Client: The target is a glutaredoxin from Actinomycetes. Where does my nanobody sit on it?

Consultant: On a patch of helical surface and the neighbouring loops. Nothing here is measured: the structures and all effects on binding are computed predictions.

Client: Here is the target: MKLRVFGSDWCRDCRRTKAQLDELGIAYEYLDVATDPALADEAETIAGRKNIPVVVYPDGSHQVEPSNAEVEAALKANGLL

And the starting nanobody: QVQLQESGGGLVQPGGSLRLSCTASESIFNSYSMGWYRQISGKERELVARIISINGKIDYSDSVKGRFTITRDNTKNTVYLQMNSLKRGDTAVYYCNAFTLGDSSFENIWGQGTQVTVSS

Predicted starting complex, target first:
Amino acid sequence: MKLRVFGSDWCRDCRRTKAQLDELGIAYEYLDVATDPALADEAETIAGRKNIPVVVYPDGSHQVEPSNAEVEAALKANGLL
Amino acid sequence: QVQLQESGGGLVQPGGSLRLSCTASESIFNSYSMGWYRQISGKERELVARIISINGKIDYSDSVKGRFTITRDNTKNTVYLQMNSLKRGDTAVYYCNAFTLGDSSFENIWGQGTQVTVSS
Repeated sequence: MKLRVFGSDWCRDCRRTKAQLDELGIAYEYLDVATDPALADEAETIAGRKNIPVVVYPDGSHQVEPSNAEVEAALKANGLL
Repeated sequence: QVQLQESGGGLVQPGGSLRLSCTASESIFNSYSMGWYRQISGKERELVARIISINGKIDYSDSVKGRFTITRDNTKNTVYLQMNSLKRGDTAVYYCNAFTLGDSSFENIWGQGTQVTVSS
């Protein structure tokens, strides 16, 4: 399972996390919640709230609105760094 | 509170036309996007047509291109869906949708749905 990011480019925090992953060279699937209500519903179900970004890792764990440090730690835990 | 007010559904013969209307409160009308989705019985809700507020971009599903037209009237805070050349496969509950985005938040706002039935 690849890394998935639920977000939208209108969302400032989503742009920051996307930029972090791009700079680190991490492959991910970007799921734009503004394009499909089913994606927004999925993000809410995973996160338990209506906030983005939601990052879902290959091990099935997730983060909601993570800091760059939290993302990096989870990437290392998943063997992606 | 009524955030989206839909109207215009009904029973129509194949080849006929209907116009759906969706009026939004001012705070919702200027959201990221407004549009129409439909739910065919036994299926997941699917996009019909959507307008992106910032650039006016319109997305249509392939199944309705050339037959349905979405328009926006800013003076009435209203989005319309003109449905022409209706087919039996267009029978569904049609939902108005507004999508809002903040810096780290989102919300899908749905109307109550209006039934469109295409039957002879």

Consultant: Numbering is sequential along each chain, with no antibody scheme. The target offers helical residues from Val33 to Glu44, plus loops bearing Trp10, Lys50 to Ile52, and Glu65. Each step mutates the parent sequence, meaning the best binder so far.

Client: Suppose serine 104 to tyrosine were present in CDR3. Would the nanobody become a poorer binder?

Consultant: Yes, a far poorer one, by prediction. Ser104 hydrogen-bonds to the target's Glu65 and, through its backbone, to Asn51 and Ile52. Tyrosine leaves no reliable bound structure, perhaps because its ring cannot fit so close to the target.

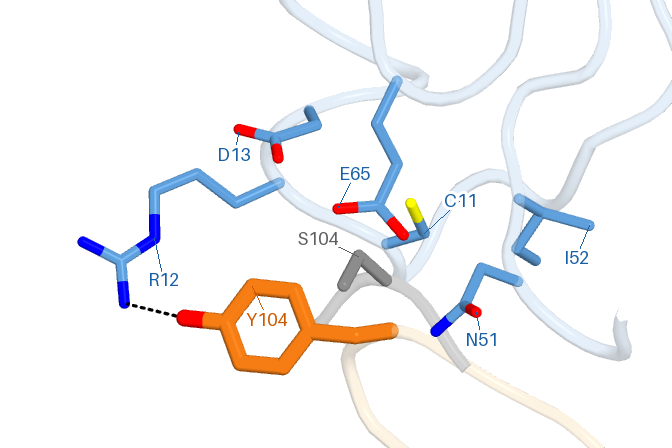
Serine 104 to tyrosine near target Asn51, Ile52 and Glu65, with the old side chain gray, the new one orange and target residues blue. Each close-up shows one of several predicted models, with close polar atoms joined by dashes; a bond that most other predictions lack is treated as absent in the text.

Client: Is serine 104 to threonine an upgrade or a downgrade?

Consultant: A predicted downgrade. The backbone bonds survive and binder Ser105 now rests against target Asn51, but the contact with target Glu65 disappears. Threonine's extra methyl may keep its hydroxyl from facing that carboxylate.

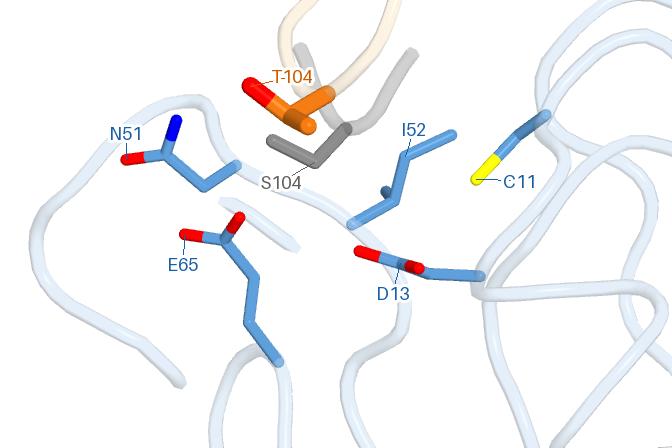
Serine 104 to threonine, with target Asn51, Ile52 and Glu65.

Client: How does glycine 102 to arginine, also in CDR3, alter recognition?

Consultant: Predicted recognition is about unchanged. Gly102 only grazes the target's Trp10 and Cys11, and arginine finds no lasting partner. A hydrogen bond to target Asn51 shifts from binder Ser104 to Ser105. The parent sequence stays.

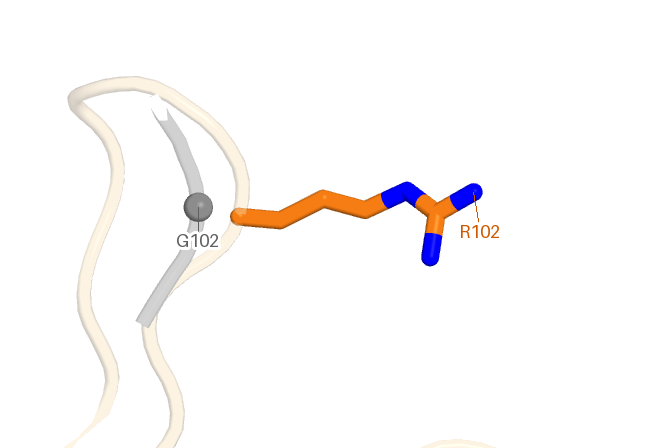
Glycine 102 to arginine, with no target residue near enough to draw.

Client: What is the impact of glycine 102 to asparagine, serine 104 to proline and serine 105 to alanine together?

Consultant: Predicted binding strength falls sharply, and the complex becomes uncertain. Proline has neither a hydroxyl for target Glu65 nor a backbone NH to donate. That makes it a suspect, though this step cannot separate the mutations.

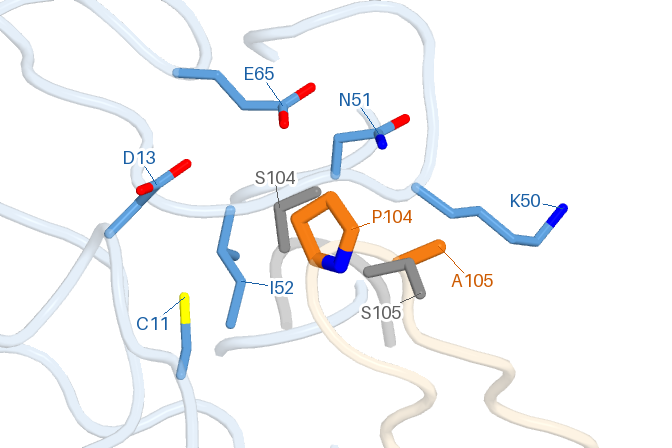
Serine 104 to proline and serine 105 to alanine, with target Lys50, Asn51, Ile52 and Glu65.

Client: True or false: with isoleucine 54 to glutamate, phenylalanine 106 to tryptophan and glutamate 107 to methionine, it no longer binds as well as the parent sequence.

Consultant: True, it is predicted to bind far less well, with no dependable placement. In the parent, CDR2's Ile54 lies against target Trp10, CDR3's Phe106 nestles among target Ala40 and Lys50 to Ile52, and Glu107 forms a salt bridge with that lysine. Methionine cannot make this bridge, but no single mutation can be blamed.

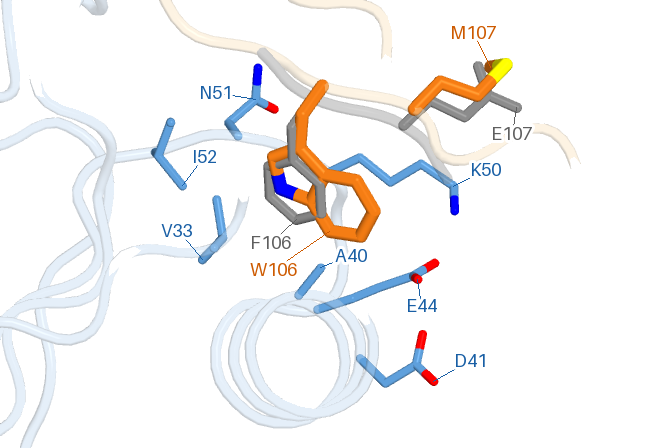
Phenylalanine 106 to tryptophan and glutamate 107 to methionine, with target Ala40, Glu44, Lys50 and Ile52.

Client: Would serine 105 to glycine make it a poorer binder?

Consultant: Yes, a poorer one in the prediction. Either residue only brushes the target's Lys50 loop, yet the binder loses packing on target Thr35 and Trp10, and Ser104's bond to target Asn51. Glycine's flexibility may loosen CDR3.

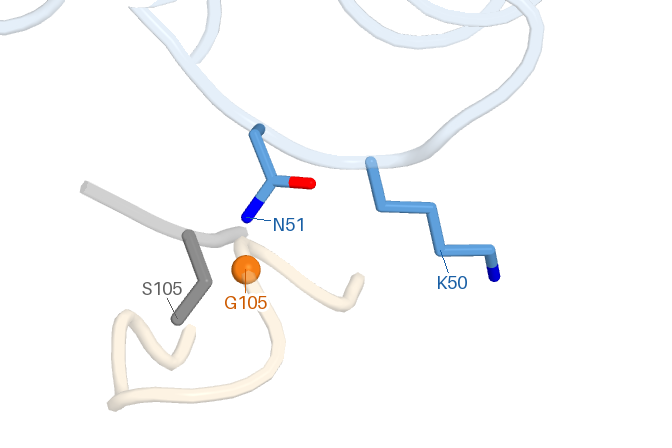
Serine 105 to glycine, with target Lys50 and Asn51.

Client: Upgrade or downgrade: leucine 101 to serine?

Consultant: A computed downgrade. This CDR3 leucine sits against the target's Ser8 and Trp10, which serine hardly reaches. Binder Ser104 also loses its bond to target Glu65, and CDR2 packing thins. A small polar group probably covers the indole poorly.

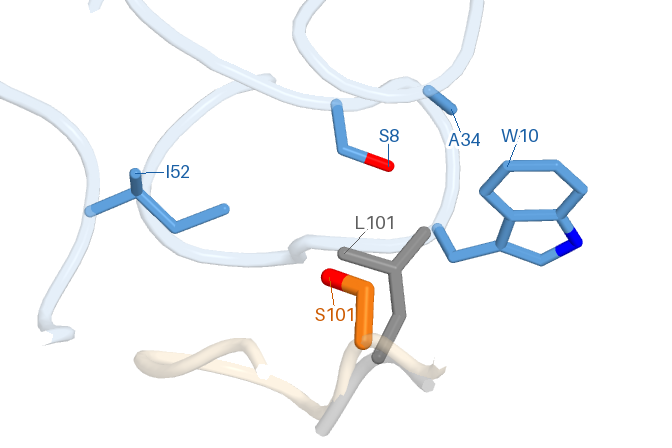
Leucine 101 to serine, with target Ser8, Trp10 and Ile52.

Client: How is recognition altered by phenylalanine 99 to leucine, serine 105 to proline and asparagine 108 to histidine?

Consultant: Predicted recognition worsens greatly, and no credible complex emerges. In the parent's CDR3, Phe99 covers target Val33 and Ala34, while Asn108 meets target Pro37. Altered helix packing or a proline-constrained loop could each be responsible.

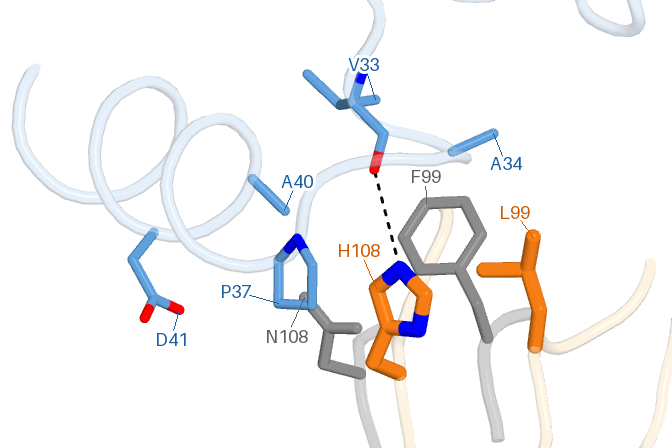
Phenylalanine 99 to leucine and asparagine 108 to histidine, with target Val33, Ala34 and Pro37.

Client: What does phenylalanine 99 to valine do to binding strength by itself?

Consultant: It decreases steeply in the prediction, leaving the binder's position unresolved. Valine is hydrophobic too, but probably too short to replace the ring over target Val33 and Ala34.

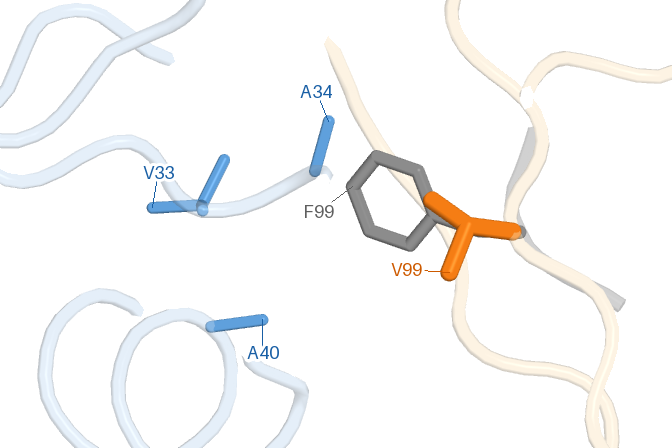
Phenylalanine 99 to valine, with target Val33, Ala34 and Ala40.

Client: True or false: tyrosine 32 to asparagine, in CDR1, leaves it binding less well than the parent sequence.

Consultant: True, weaker binding is expected. Tyrosine rests on the target's Trp10 and Ala34, whereas asparagine just skims Ala34. Binder Arg50 also trades target Thr35 for a salt bridge with Asp36, and framework Tyr37 leaves target Pro37. The ring seems to help seat the whole binder.

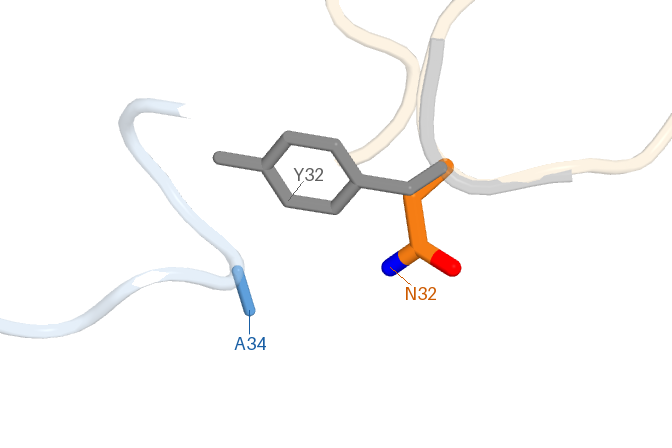
Tyrosine 32 to asparagine near target Ala34, with the old binder laid onto the new pose.

Client: Suppose phenylalanine 106 to leucine were present. A poorer binder?

Consultant: Yes, far poorer by prediction, with no convincing bound arrangement. Phe106 lies between the target's Ala40 and Lys50 loop, bonding backbone to backbone with that lysine. Leucine likely fills too little of the space.

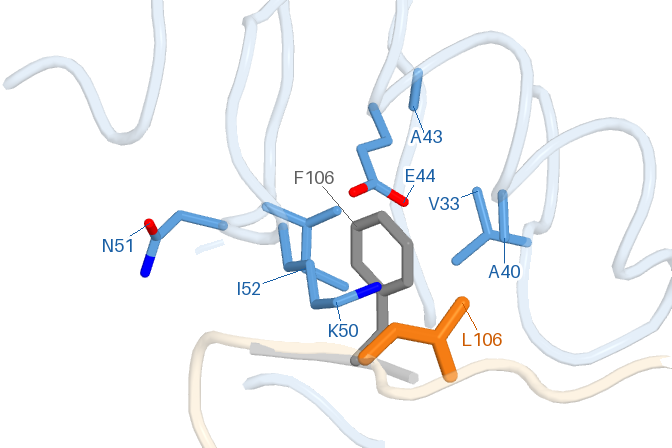
Phenylalanine 106 to leucine, with target Ala40, Glu44, Lys50 and Ile52.

Client: Is arginine 50 to threonine, in CDR2, an upgrade or a downgrade?

Consultant: A large predicted downgrade, and the docking becomes unreliable. The binder's arginine leans on target Thr35 and hydrogen-bonds to its backbone. Threonine presumably lacks the reach.

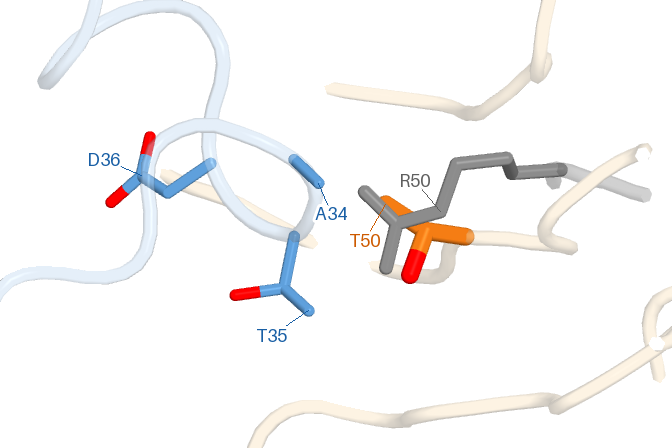
Arginine 50 to threonine, with target Ala34, Thr35 and Asp36.

Client: How do glycine 102 to asparagine, phenylalanine 106 to leucine and asparagine 108 to threonine affect recognition?

Consultant: Modelled recognition is much worse, with no trustworthy complex. Leucine 106 alone already does that, probably by underfilling the space beside target Ala40, so we learn little about the other mutations.

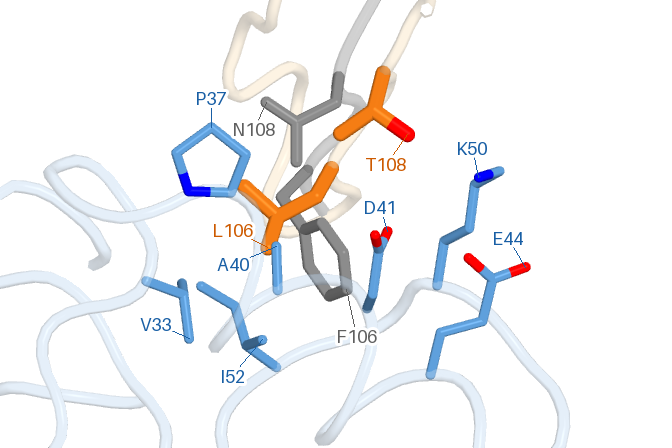
Phenylalanine 106 to leucine and asparagine 108 to threonine, with target Pro37, Ala40, Lys50 and Ile52.

Client: Identify the impact of leucine 101 to methionine.

Consultant: Predicted binding strength decreases. Methionine keeps the target's Ser8 and Trp10 and adds Ile52, so the contacts don't explain the loss. Leucine's branched, less flexible shape may simply suit this spot.

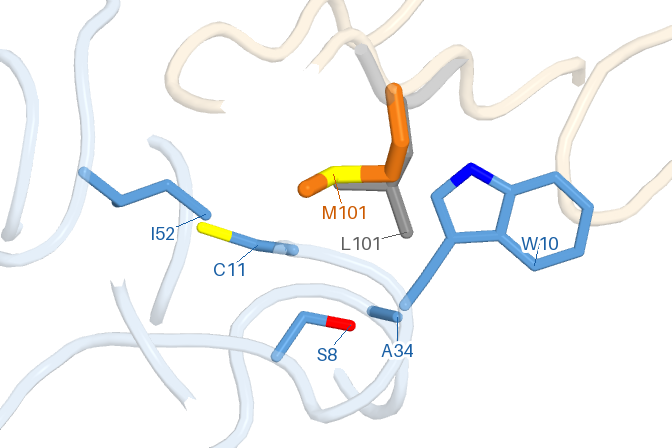
Leucine 101 to methionine, with target Ser8, Trp10 and Ile52.

Client: True or false: with arginine 50 to lysine, isoleucine 54 to arginine and serine 105 to arginine, it binds less well than the parent sequence.

Consultant: False; it is predicted to bind better, and this becomes the parent sequence. The binder's new Lys50 only lightly meets target Ala34 and Thr35, while Arg54 keeps the contact with target Trp10, where a cation could suit the aromatic face. Arg105 lies against the target's Lys50 despite their like charges. Binder Leu101 loses target Trp10, so the contacts are mixed, and no mutation earns individual credit.

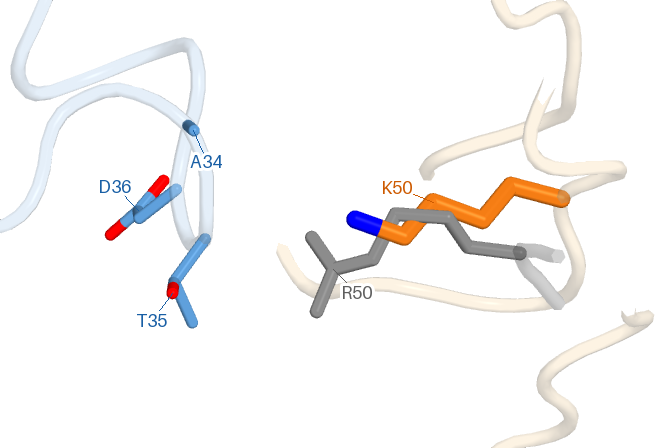
Arginine 50 to lysine, with target Ala34, Thr35 and Asp36.

Client: Would aspartate 103 to glycine, in CDR3, make that a poorer binder?

Consultant: No, a better one by prediction, so it is carried forward. Aspartate only grazes target Cys11 and Arg12, and glycine just Cys11, but binder Leu101 regains target Trp10. Glycine may let the loop settle while removing a charge that contributes little.

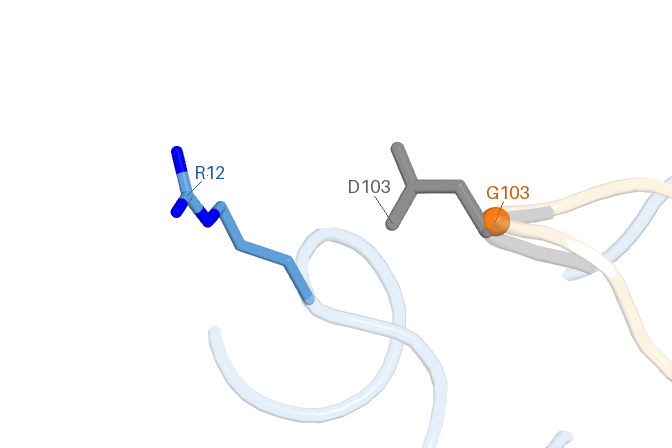
Aspartate 103 to glycine, with target Arg12.

Client: Is phenylalanine 99 to arginine an upgrade or a downgrade?

Consultant: A severe predicted downgrade, with no well-defined complex. It replaces a ring with a charge against the target's nonpolar Val33 and Ala34. Together with valine's result, this suggests the position needs both bulk and hydrophobicity.

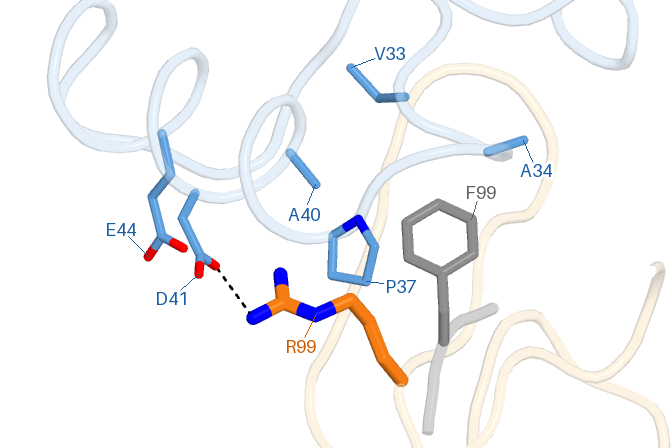
Phenylalanine 99 to arginine, with target Val33, Ala34, Pro37 and Ala40.

Client: How does phenylalanine 106 to tryptophan alone alter recognition?

Consultant: Predicted recognition improves greatly, and the mutation is kept. Tryptophan retains this parent's contacts with target Ala40, Glu44, Lys50 and Ile52, and adds Asn51. Binder Tyr32 gains packing on target Trp10 and Ala34, and Ser104 bonds to target Asn51, although Asn97 and Asn108 lose helix contacts. The larger ring probably fills the space better. Its earlier poor showing may reflect the accompanying mutations or the different parent.

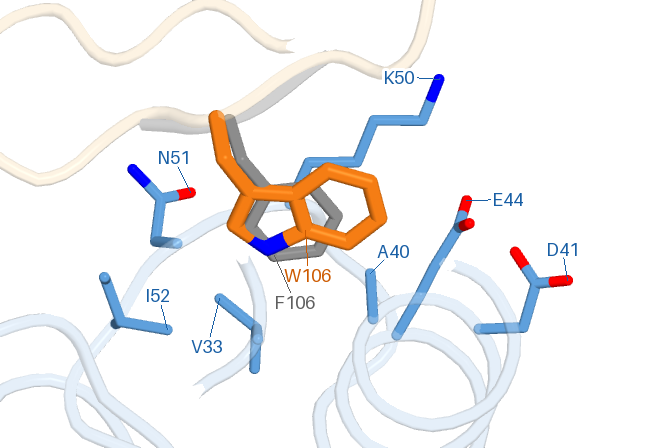
Phenylalanine 106 to tryptophan, with target Ala40, Glu44, Lys50, Asn51 and Ile52.

Client: Which design is best overall?

Consultant: This one: QVQLQESGGGLVQPGGSLRLSCTASESIFNSYSMGWYRQISGKERELVAKIISRNGKIDYSDSVKGRFTITRDNTKNTVYLQMNSLKRGDTAVYYCNAFTLGGSRWENIWGQGTQVTVSS

It carries Lys50, Arg54, Gly103, Arg105 and Trp106. Its interface is confidently modelled, and it is predicted to bind far better than the starting nanobody.

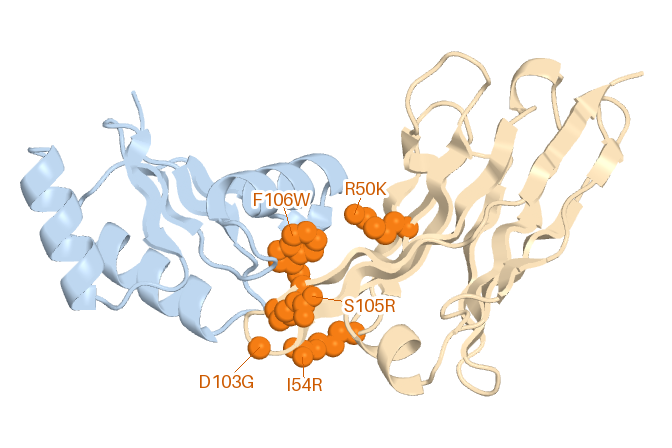
The final complex, with the target pale blue, the binder pale orange and side chains that differ from the start as orange spheres.

Client: So what does this target want from a binder?

Consultant: The predictions favor aromatic anchors: Trp106 between the target's helix and Lys50 loop, Phe99 over target Val33 and Ala34, and Tyr32 against target Trp10, with Leu101 alongside. They favor a small Ser104, bonding to target Asn51, Ile52 and Glu65, and glycine over aspartate at binder position 103.

Binder position 50 seems to need a long hydrogen-bond donor; in the final design, its lysine reaches the backbone of target Ala34 and Thr35. That lysine, Arg54 and Arg105 are supported only as a group. Binder Glu107 keeps its salt bridge to target Lys50, though it is never tested alone.

The predictions argue against shrinking the aromatic anchors, replacing Leu101 with serine or methionine, and placing a charge at 99, extra bulk at 104, glycine at 105 or a short side chain at 50.